# Tuning a helical minibinder against a Niastella protein, one side chain at a time

The surface this binder covers is a stretch of beta strands and their adjoining loops, where aromatic side chains lie among polar and charged ones. It belongs to a T9SS type A sorting domain-containing protein from Niastella, and the sequence shown may be just one domain of that protein.

Target: MEKPSTTFHVEPQKVYDKQSNMLTWYVTESGIVNVWLQHGASESYKLTDINGRIINQGDLKDGRVMFTELERSIYTIHVNTAKGTIRKEIDIQ

Starting binder: SSNLSPALRRRIISSLKEVAEVLREEIDEYRREAEEEGSEEARRTAERFENTRRSVLEDIRELEA

Predicted structure:
């Protein structure tokens, strides 16, 4: 039987972009995607697929969220903050 | 109170432990940058990631309880 293919990506793009890129993502060995803000309080988020469809949404806890059952694809996380929306692509390969 | 399956709970714990180690490595790198380049921005980033790591470790403790 097939088991999920999960790739550990060691090189997150930690772009220390002072204005818009305050978000880190990391895919663990088991395929769980972890996301955390570099700064900021509790905020809301949306996760969209490559077609722009919302597949998950909610509130961050301590500036963090995880996703346990994403497929290998490209997603976008949108985090609403007081200063605007942070958007980040998450490429699960 | 959550009702995670035992298998999913173990996957999440293992994942969070991996994340805590990634954060520790990043904190060390930002601290080194702050010291070597005198960067206050790097120092503050390290402090924020320390708080994030603490939050991760708290979640692990809760899941293992």
């Amino acid at each position: 039987m097939e088991k999920p293919s999960t790739t550990f990506h060691v090189e997150p793009q930690k772009v220390y972009d002072k204005q818009s890129n305050m978000l880190t993502w990391y895919v663990t060995e088991s395929g769980i995607v972890n996301v955390w803000l570099q700064h900021g309080a509790s905020e809301s988020y949306k996760l969209t697929d490559i077609n722009g469809r919302i597949i998950n949404q909610g509130d961050l806890k301590d500036g963090r969220v995880m996703f346990t059952e994403l497929e290998r694809s490209i997603y976008t996380i949108h985090v609403n903050t007081a200063k605007g929306t942070i958007r980040k692509e998450i490429d699960i390969q | 109170s959550s009702n995670l399956s035992p298998a999913l709970r173990r996957r999440i714990i293992s994942s969070l432990k991996e994340v805590a180690e990634v954060l520790r490595e990043e904190i060390d790198e930002y601290r080194r940058e702050a010291e070597e380049e005198g960067s206050e921005e790097a120092r503050r980033t390290a402090e924020r990631f320390e708080n994030t790591r603490r939050s991760v470790l708290e979640d692990i403790r809760e899941l293992e309880a």

All structures and outcomes here come from computation, and none has been checked by experiment.

The binder has 65 residues and meets the target with two helices. The first runs past the target's Thr68, Ile32, Thr28, Asn34 and Tyr26. The second faces the target's Gln38, His39, Lys61, Asp62 and Arg64, and both reach its Trp36. Each mutant is made from, and compared with, the best design so far, called the reference.

## Thr52Ile

Relative to the starting design, Thr52Ile is likely to benefit binding. In the binder's second helix, Thr52 rests against the target's Trp36 and Arg64. Isoleucine keeps those contacts and also reaches the target's Gln38, while the binder's Arg48 gains a hydrogen bond to the target's His39.

Both residues branch at the beta carbon, but isoleucine is longer and has no hydroxyl. It probably makes a better nonpolar partner for the tryptophan ring and the aliphatic part of the arginine. This mutant becomes the reference.

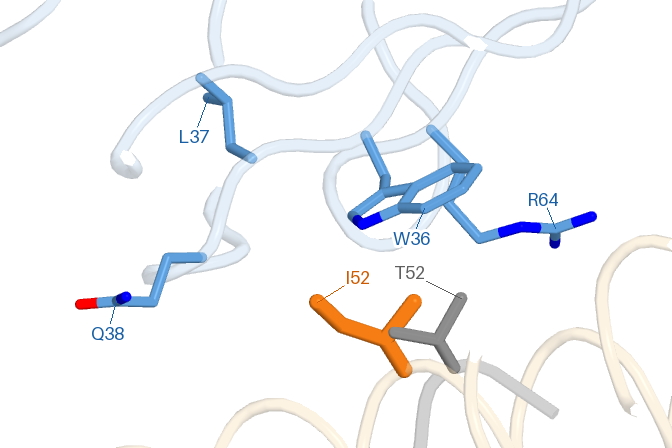
Thr52Ile beside the target's Trp36, Leu37, Gln38 and Arg64, with the old side chain in gray, the new one in orange and target residues in blue. Here and below, any dashes link polar atoms that lie close in one sampled model; the text goes by what most predictions agree on, which may be fewer bonds.

## Arg48Trp

Arg48Trp is predicted to impair binding. Arg48, also in the second helix, hydrogen bonds to the target's Gln38 and His39. Tryptophan makes neither bond and lies instead against the target's Met22, Trp36 and Gln38. The salt bridge from the binder's Glu26 to the target's Lys14 also disappears. A large ring seems a poor exchange for polar contacts with this loop, and Arg48 stays.

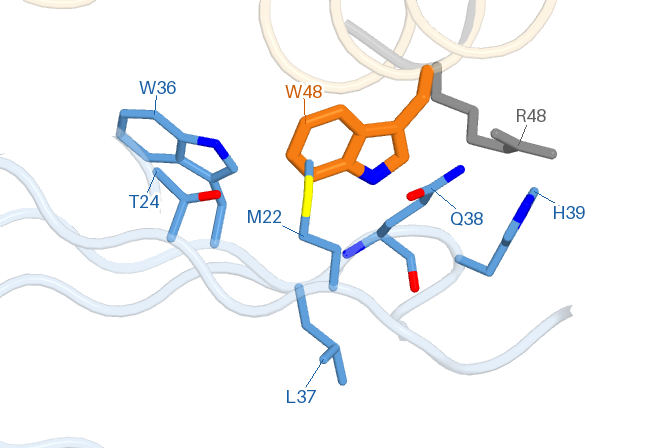
Arg48Trp near the target's Met22, Trp36, Gln38 and His39, with the old binder laid onto the new pose.

## Leu23Phe

The Leu23Phe mutant is expected to bind far worse than the reference. Leu23, in the first helix, touches the target's Trp36, and so does phenylalanine, so the contacts alone do not explain the drop. The broad, rigid ring may simply fit poorly in space that accommodates leucine. The change is dropped.

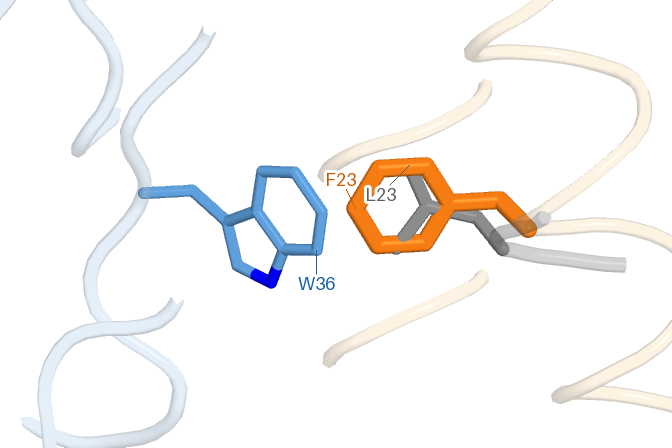
Leu23Phe next to the target's Trp36.

## Glu18Met

According to the model, Glu18Met probably lowers affinity by a large margin. From the first helix, Glu18 hydrogen bonds to the target's Tyr26 and to the backbone of its Glu29, and also lies against its Thr28. Methionine touches the target's His9 and Tyr26 but forms neither bond.

Farther along the helix, the binder's Arg11 loses its salt bridge to the target's Glu69, and its Leu8 moves from the target's Thr68 to Glu69. Although the change removes a negative charge from beside the target's Glu29, the carboxylate's hydrogen bonds appear to matter more. Glu18 is retained.

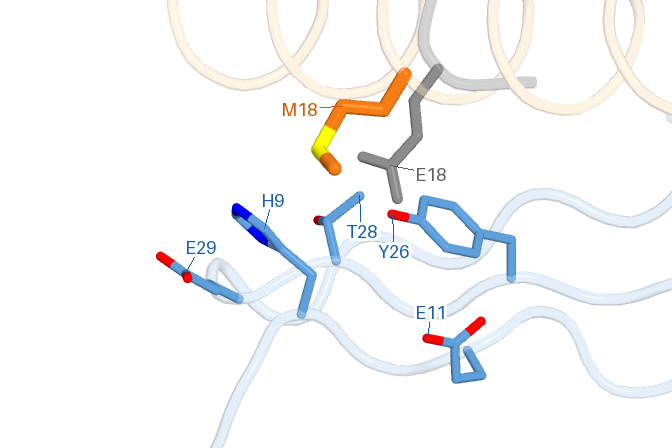
Glu18Met among the target's His9, Tyr26, Thr28 and Glu29.

## Leu23Ile

Leu23Ile is likely to be neutral for binding. Isoleucine meets the target's Trp36 just as leucine does. The two have the same size and hydrophobic character, which suggests that this position tolerates a shift in branching more readily than the bulk of phenylalanine. With no clear gain, the reference keeps leucine.

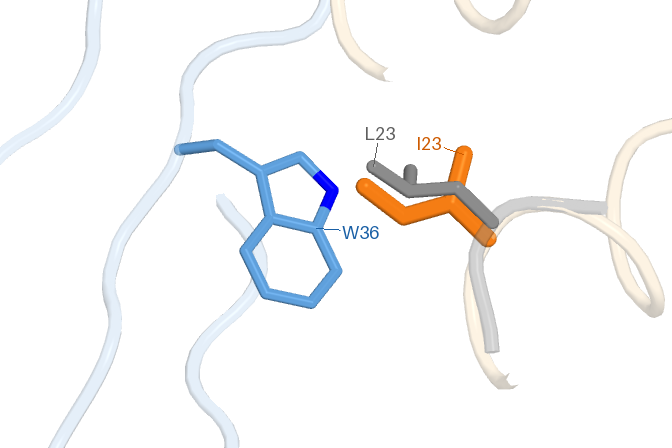
Leu23Ile next to the target's Trp36.

## Glu18Asp

Glu18Asp weakens binding in the prediction. Aspartate keeps the charge but is a carbon shorter. It only grazes the target's Tyr26 and Thr28, and the hydrogen bonds to Tyr26 and the Glu29 backbone are gone. The binder's Leu8 and Arg11 also lose contacts with the target's Thr68, Ile32 and Glu69. Charge alone seems insufficient when the carboxylate cannot reach its partners. The reference is unchanged.

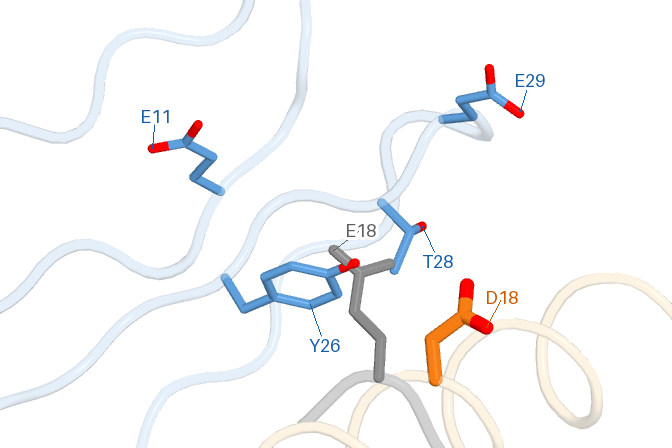
Glu18Asp with the target's Glu11, Tyr26, Thr28 and Glu29.

## Glu62Phe

The Glu62Phe mutant is predicted to bind much more weakly. The binder's Glu62, late in the second helix, only brushes the target's Lys61, and phenylalanine finds no lasting partner on the target. Elsewhere, the binder's Arg48 loses its hydrogen bond to the target's His39.

These small differences do not account for so large an effect. One possibility is that glutamate contributes a longer-range attraction to the lysine, which an exposed hydrophobic ring cannot supply. Glu62 stays.

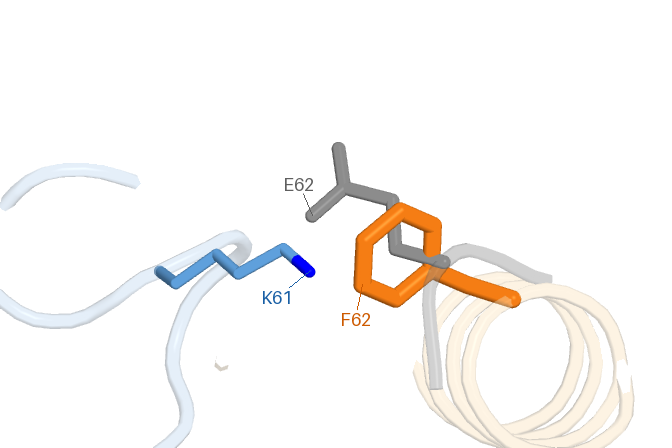
Glu62Phe near the target's Lys61.

## Thr45Val

In the model, Thr45Val probably leaves affinity about where it was. Thr45, in the second helix, makes only glancing contact with the target's Gln38. Valine has nearly the same shape, with a methyl replacing the hydroxyl, and settles more fully against that glutamine. A little more nonpolar contact with a polar residue apparently adds little, and the change is not kept.

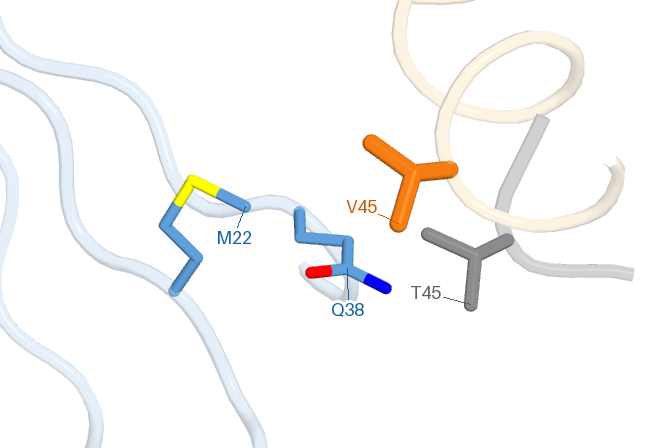
Thr45Val with the target's Met22 and Gln38.

## Asp59Tyr

Asp59Tyr is likely to be strongly detrimental to binding. Asp59, in the second helix, forms salt bridges with the target's Lys61 and Arg64. Tyrosine loses both and merely skims the arginine. The binder's Ile52 also loses contact with that arginine, although its Ser55 gains a backbone hydrogen bond to it. This positively charged patch appears to need an acidic partner, so Asp59 remains.

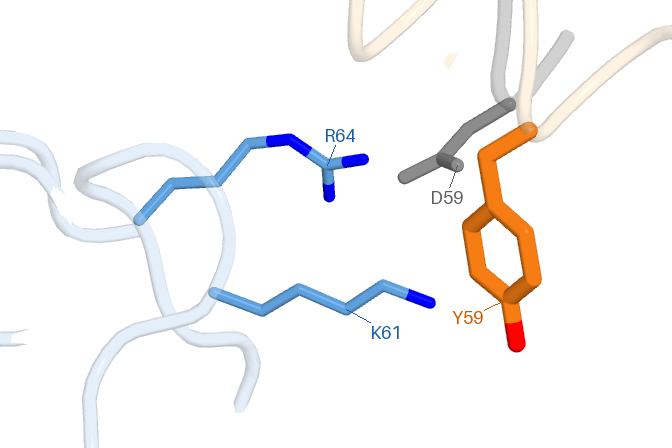
Asp59Tyr facing the target's Lys61 and Arg64.

## Glu18Ser

Glu18Ser is computed to impair binding severely. Serine still touches the target's Tyr26, but its short side chain reproduces none of glutamate's hydrogen bonds. Once again the binder's Leu8 leaves the target's Thr68, and its Arg11 loses the salt bridge to the target's Glu69.

Methionine, aspartate and serine all share these distant losses. This suggests that Glu18 helps seat the first helix, and that doing so takes both its length and its carboxylate. It stays in the reference.

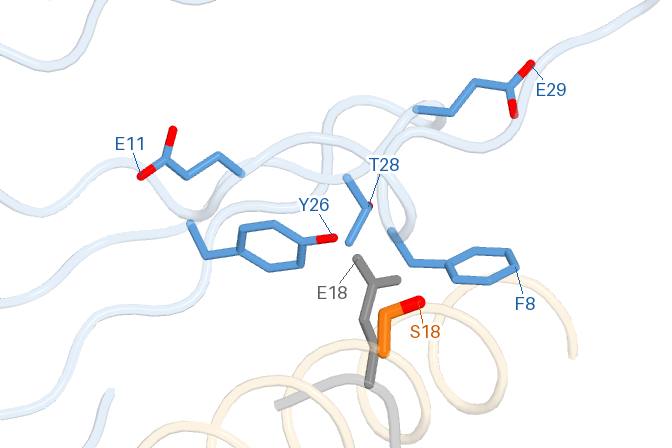
Glu18Ser with the target's Phe8, Glu11, Tyr26, Thr28 and Glu29.

## Leu23Thr

The Leu23Thr mutant is expected to bind worse. Threonine preserves the contact with the target's Trp36, but it is smaller and brings a hydroxyl to the ring, so it probably buries less nonpolar surface. Taken with phenylalanine and isoleucine, this points to a preference for a medium-sized aliphatic side chain. Leu23 is kept.

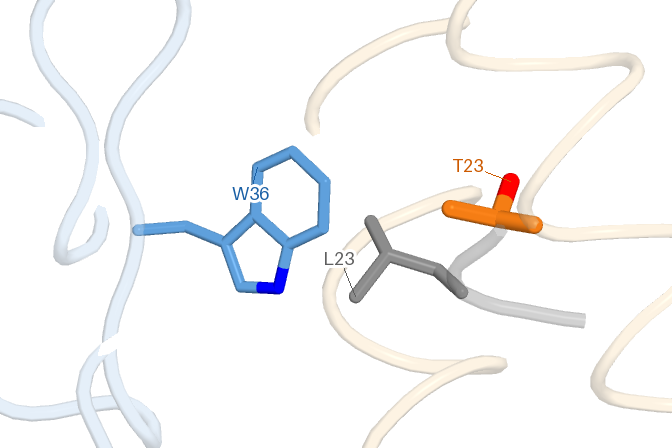
Leu23Thr next to the target's Trp36.

## Arg48Glu

By the model's estimate, Arg48Glu probably makes little difference to affinity. Glutamate reverses the charge, yet like arginine it hydrogen bonds to the target's Gln38 and His39. The salt bridge between the binder's Glu26 and the target's Lys14 is lost without an evident net cost. Hydrogen bonding to this loop seems to count for more than the sign of the charge. The reference does not change.

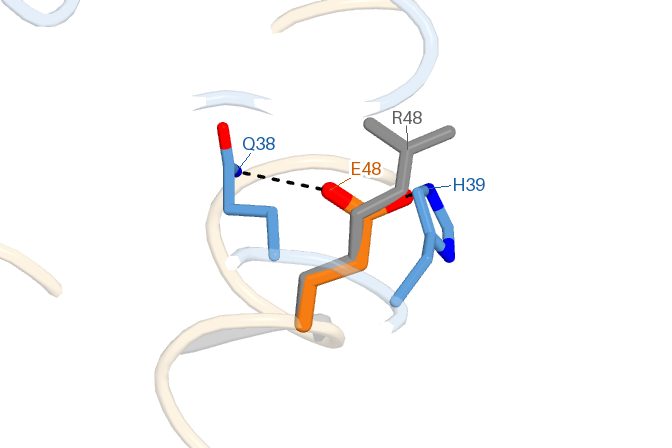
Arg48Glu beside the target's Gln38 and His39, with the old binder laid onto the new pose.

## Arg48Ser

Arg48Ser is likely to favor binding. Serine gives up arginine's contacts with the target's Gln38, but sits against its His39 and hydrogen bonds to that residue's backbone. The binder's Glu18 is no longer close to the like charge of the target's Glu29, and the bridge from the binder's Glu26 to the target's Lys14 is again absent.

A short polar side chain may let the helix settle against the loop, with less flexibility to surrender than arginine or glutamate. This mutant, carrying Thr52Ile/Arg48Ser, becomes the reference.

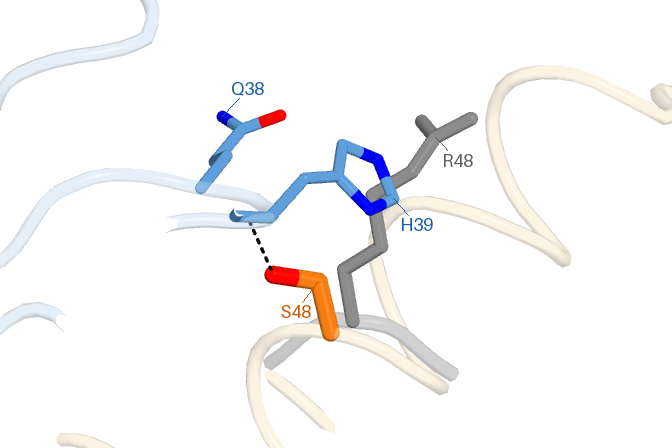
Arg48Ser beside the target's Gln38 and His39.

## Ser48Tyr

Ser48Tyr greatly impairs predicted binding. Tyrosine abandons the target's His39, hydrogen bonds to its Thr24 and leans on its Gln38, and the whole binder shifts. In the first helix, the binder's Ser15 and Val19 lose the target's Asn34, while its Leu23 moves from the target's Trp36 to Phe8.

As with tryptophan, a bulky aromatic residue at this position appears unable to keep the hydrogen bond to His39. Here the disruption spreads across the interface, and Ser48 stays.

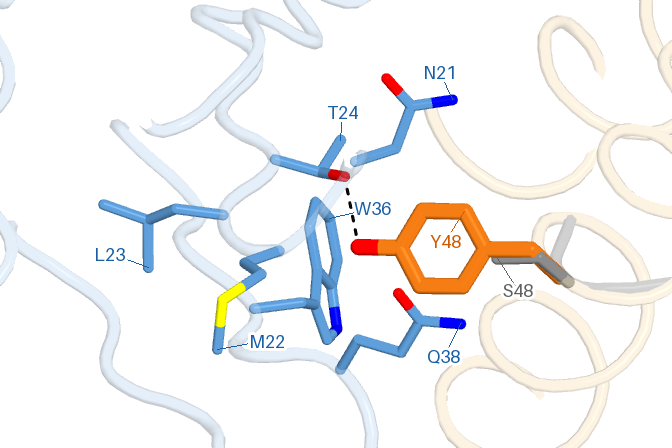
Ser48Tyr near the target's Met22, Thr24, Trp36 and Gln38, with the old binder laid onto the new pose.

## Val56Ala

The Val56Ala mutant is predicted to bind about as well as the reference. Val56, in the second helix, lies against the target's Arg64, which alanine scarcely reaches. Meanwhile the binder's Leu16 and Arg44 pick up contacts with the target's Met66 and His39 respectively, and its Thr45 hydrogen bonds to the target's Gln38. Either the valine contact contributes little or these gains offset its loss. Valine is retained.

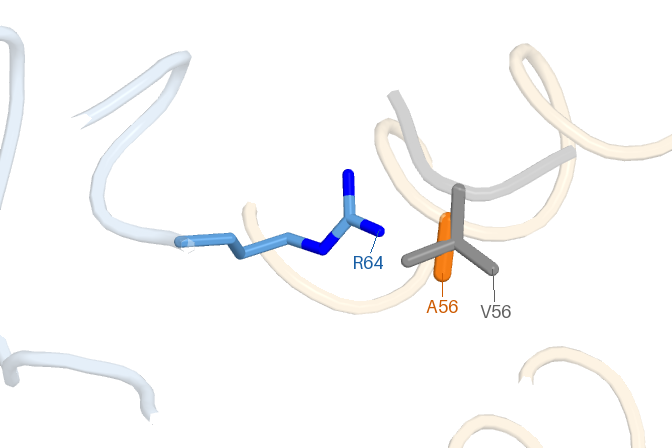
Val56Ala next to the target's Arg64.

## Thr45Val alongside Ser48

Per the model, Thr45Val probably has little effect on affinity in the Ser48 background. As before, valine turns a slight touch on the target's Gln38 into firmer contact. Getting the same result with either arginine or serine one helical turn away suggests that this position is indifferent to the swap of hydroxyl for methyl. The reference keeps Thr45.

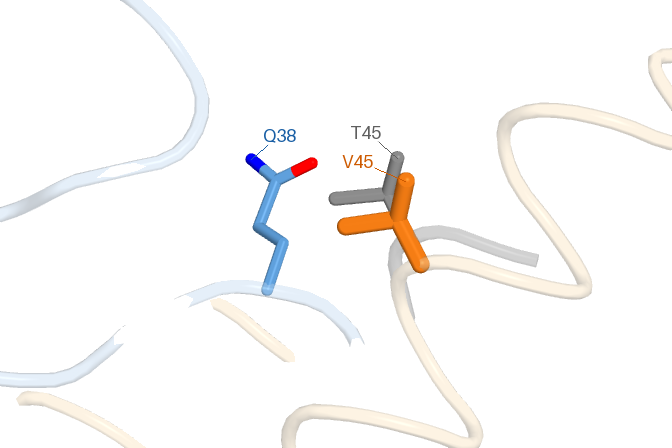
Thr45Val next to the target's Gln38.

## The resulting design

The best design overall carries Thr52Ile/Arg48Ser. It is predicted to bind far better than the starting design, and its interface is modelled with confidence.

Final binder: SSNLSPALRRRIISSLKEVAEVLREEIDEYRREAEEEGSEEARRTAESFENIRRSVLEDIRELEA

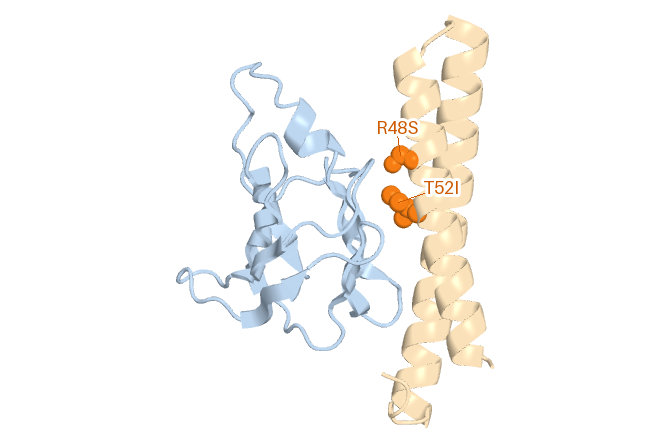
The whole final complex, with the target in pale blue, the binder in pale orange and the side chains that differ from the start as orange spheres.

## What this target wants from a binder

Around the target's Trp36, the predictions favor medium-sized aliphatic side chains: isoleucine at binder position 52, and leucine or isoleucine at 23. Beside the target's His39, they favor a small hydrogen-bonding residue at binder position 48. Serine does best there, while arginine and glutamate are tolerated.

They also favor keeping the binder's acidic residues. Glu18 reaches the target's Tyr26 and the backbone of its Glu29, and Asp59 pairs with the target's Lys61 and Arg64. The binder's Glu62 looks worth preserving too, though the reason is unclear. Its Arg11, Ser15 and Ser55 add polar contacts in the model, but they are never varied, so their importance is untested. Binder positions 45 and 56 accept the modest changes tried.

The predictions argue against shortening or neutralizing the binder's Glu18, against threonine at its position 23, and against aromatic rings at its positions 23, 48, 59 and 62. On this surface they favor compact nonpolar contacts, surrounded by polar groups of the right length to reach their partners.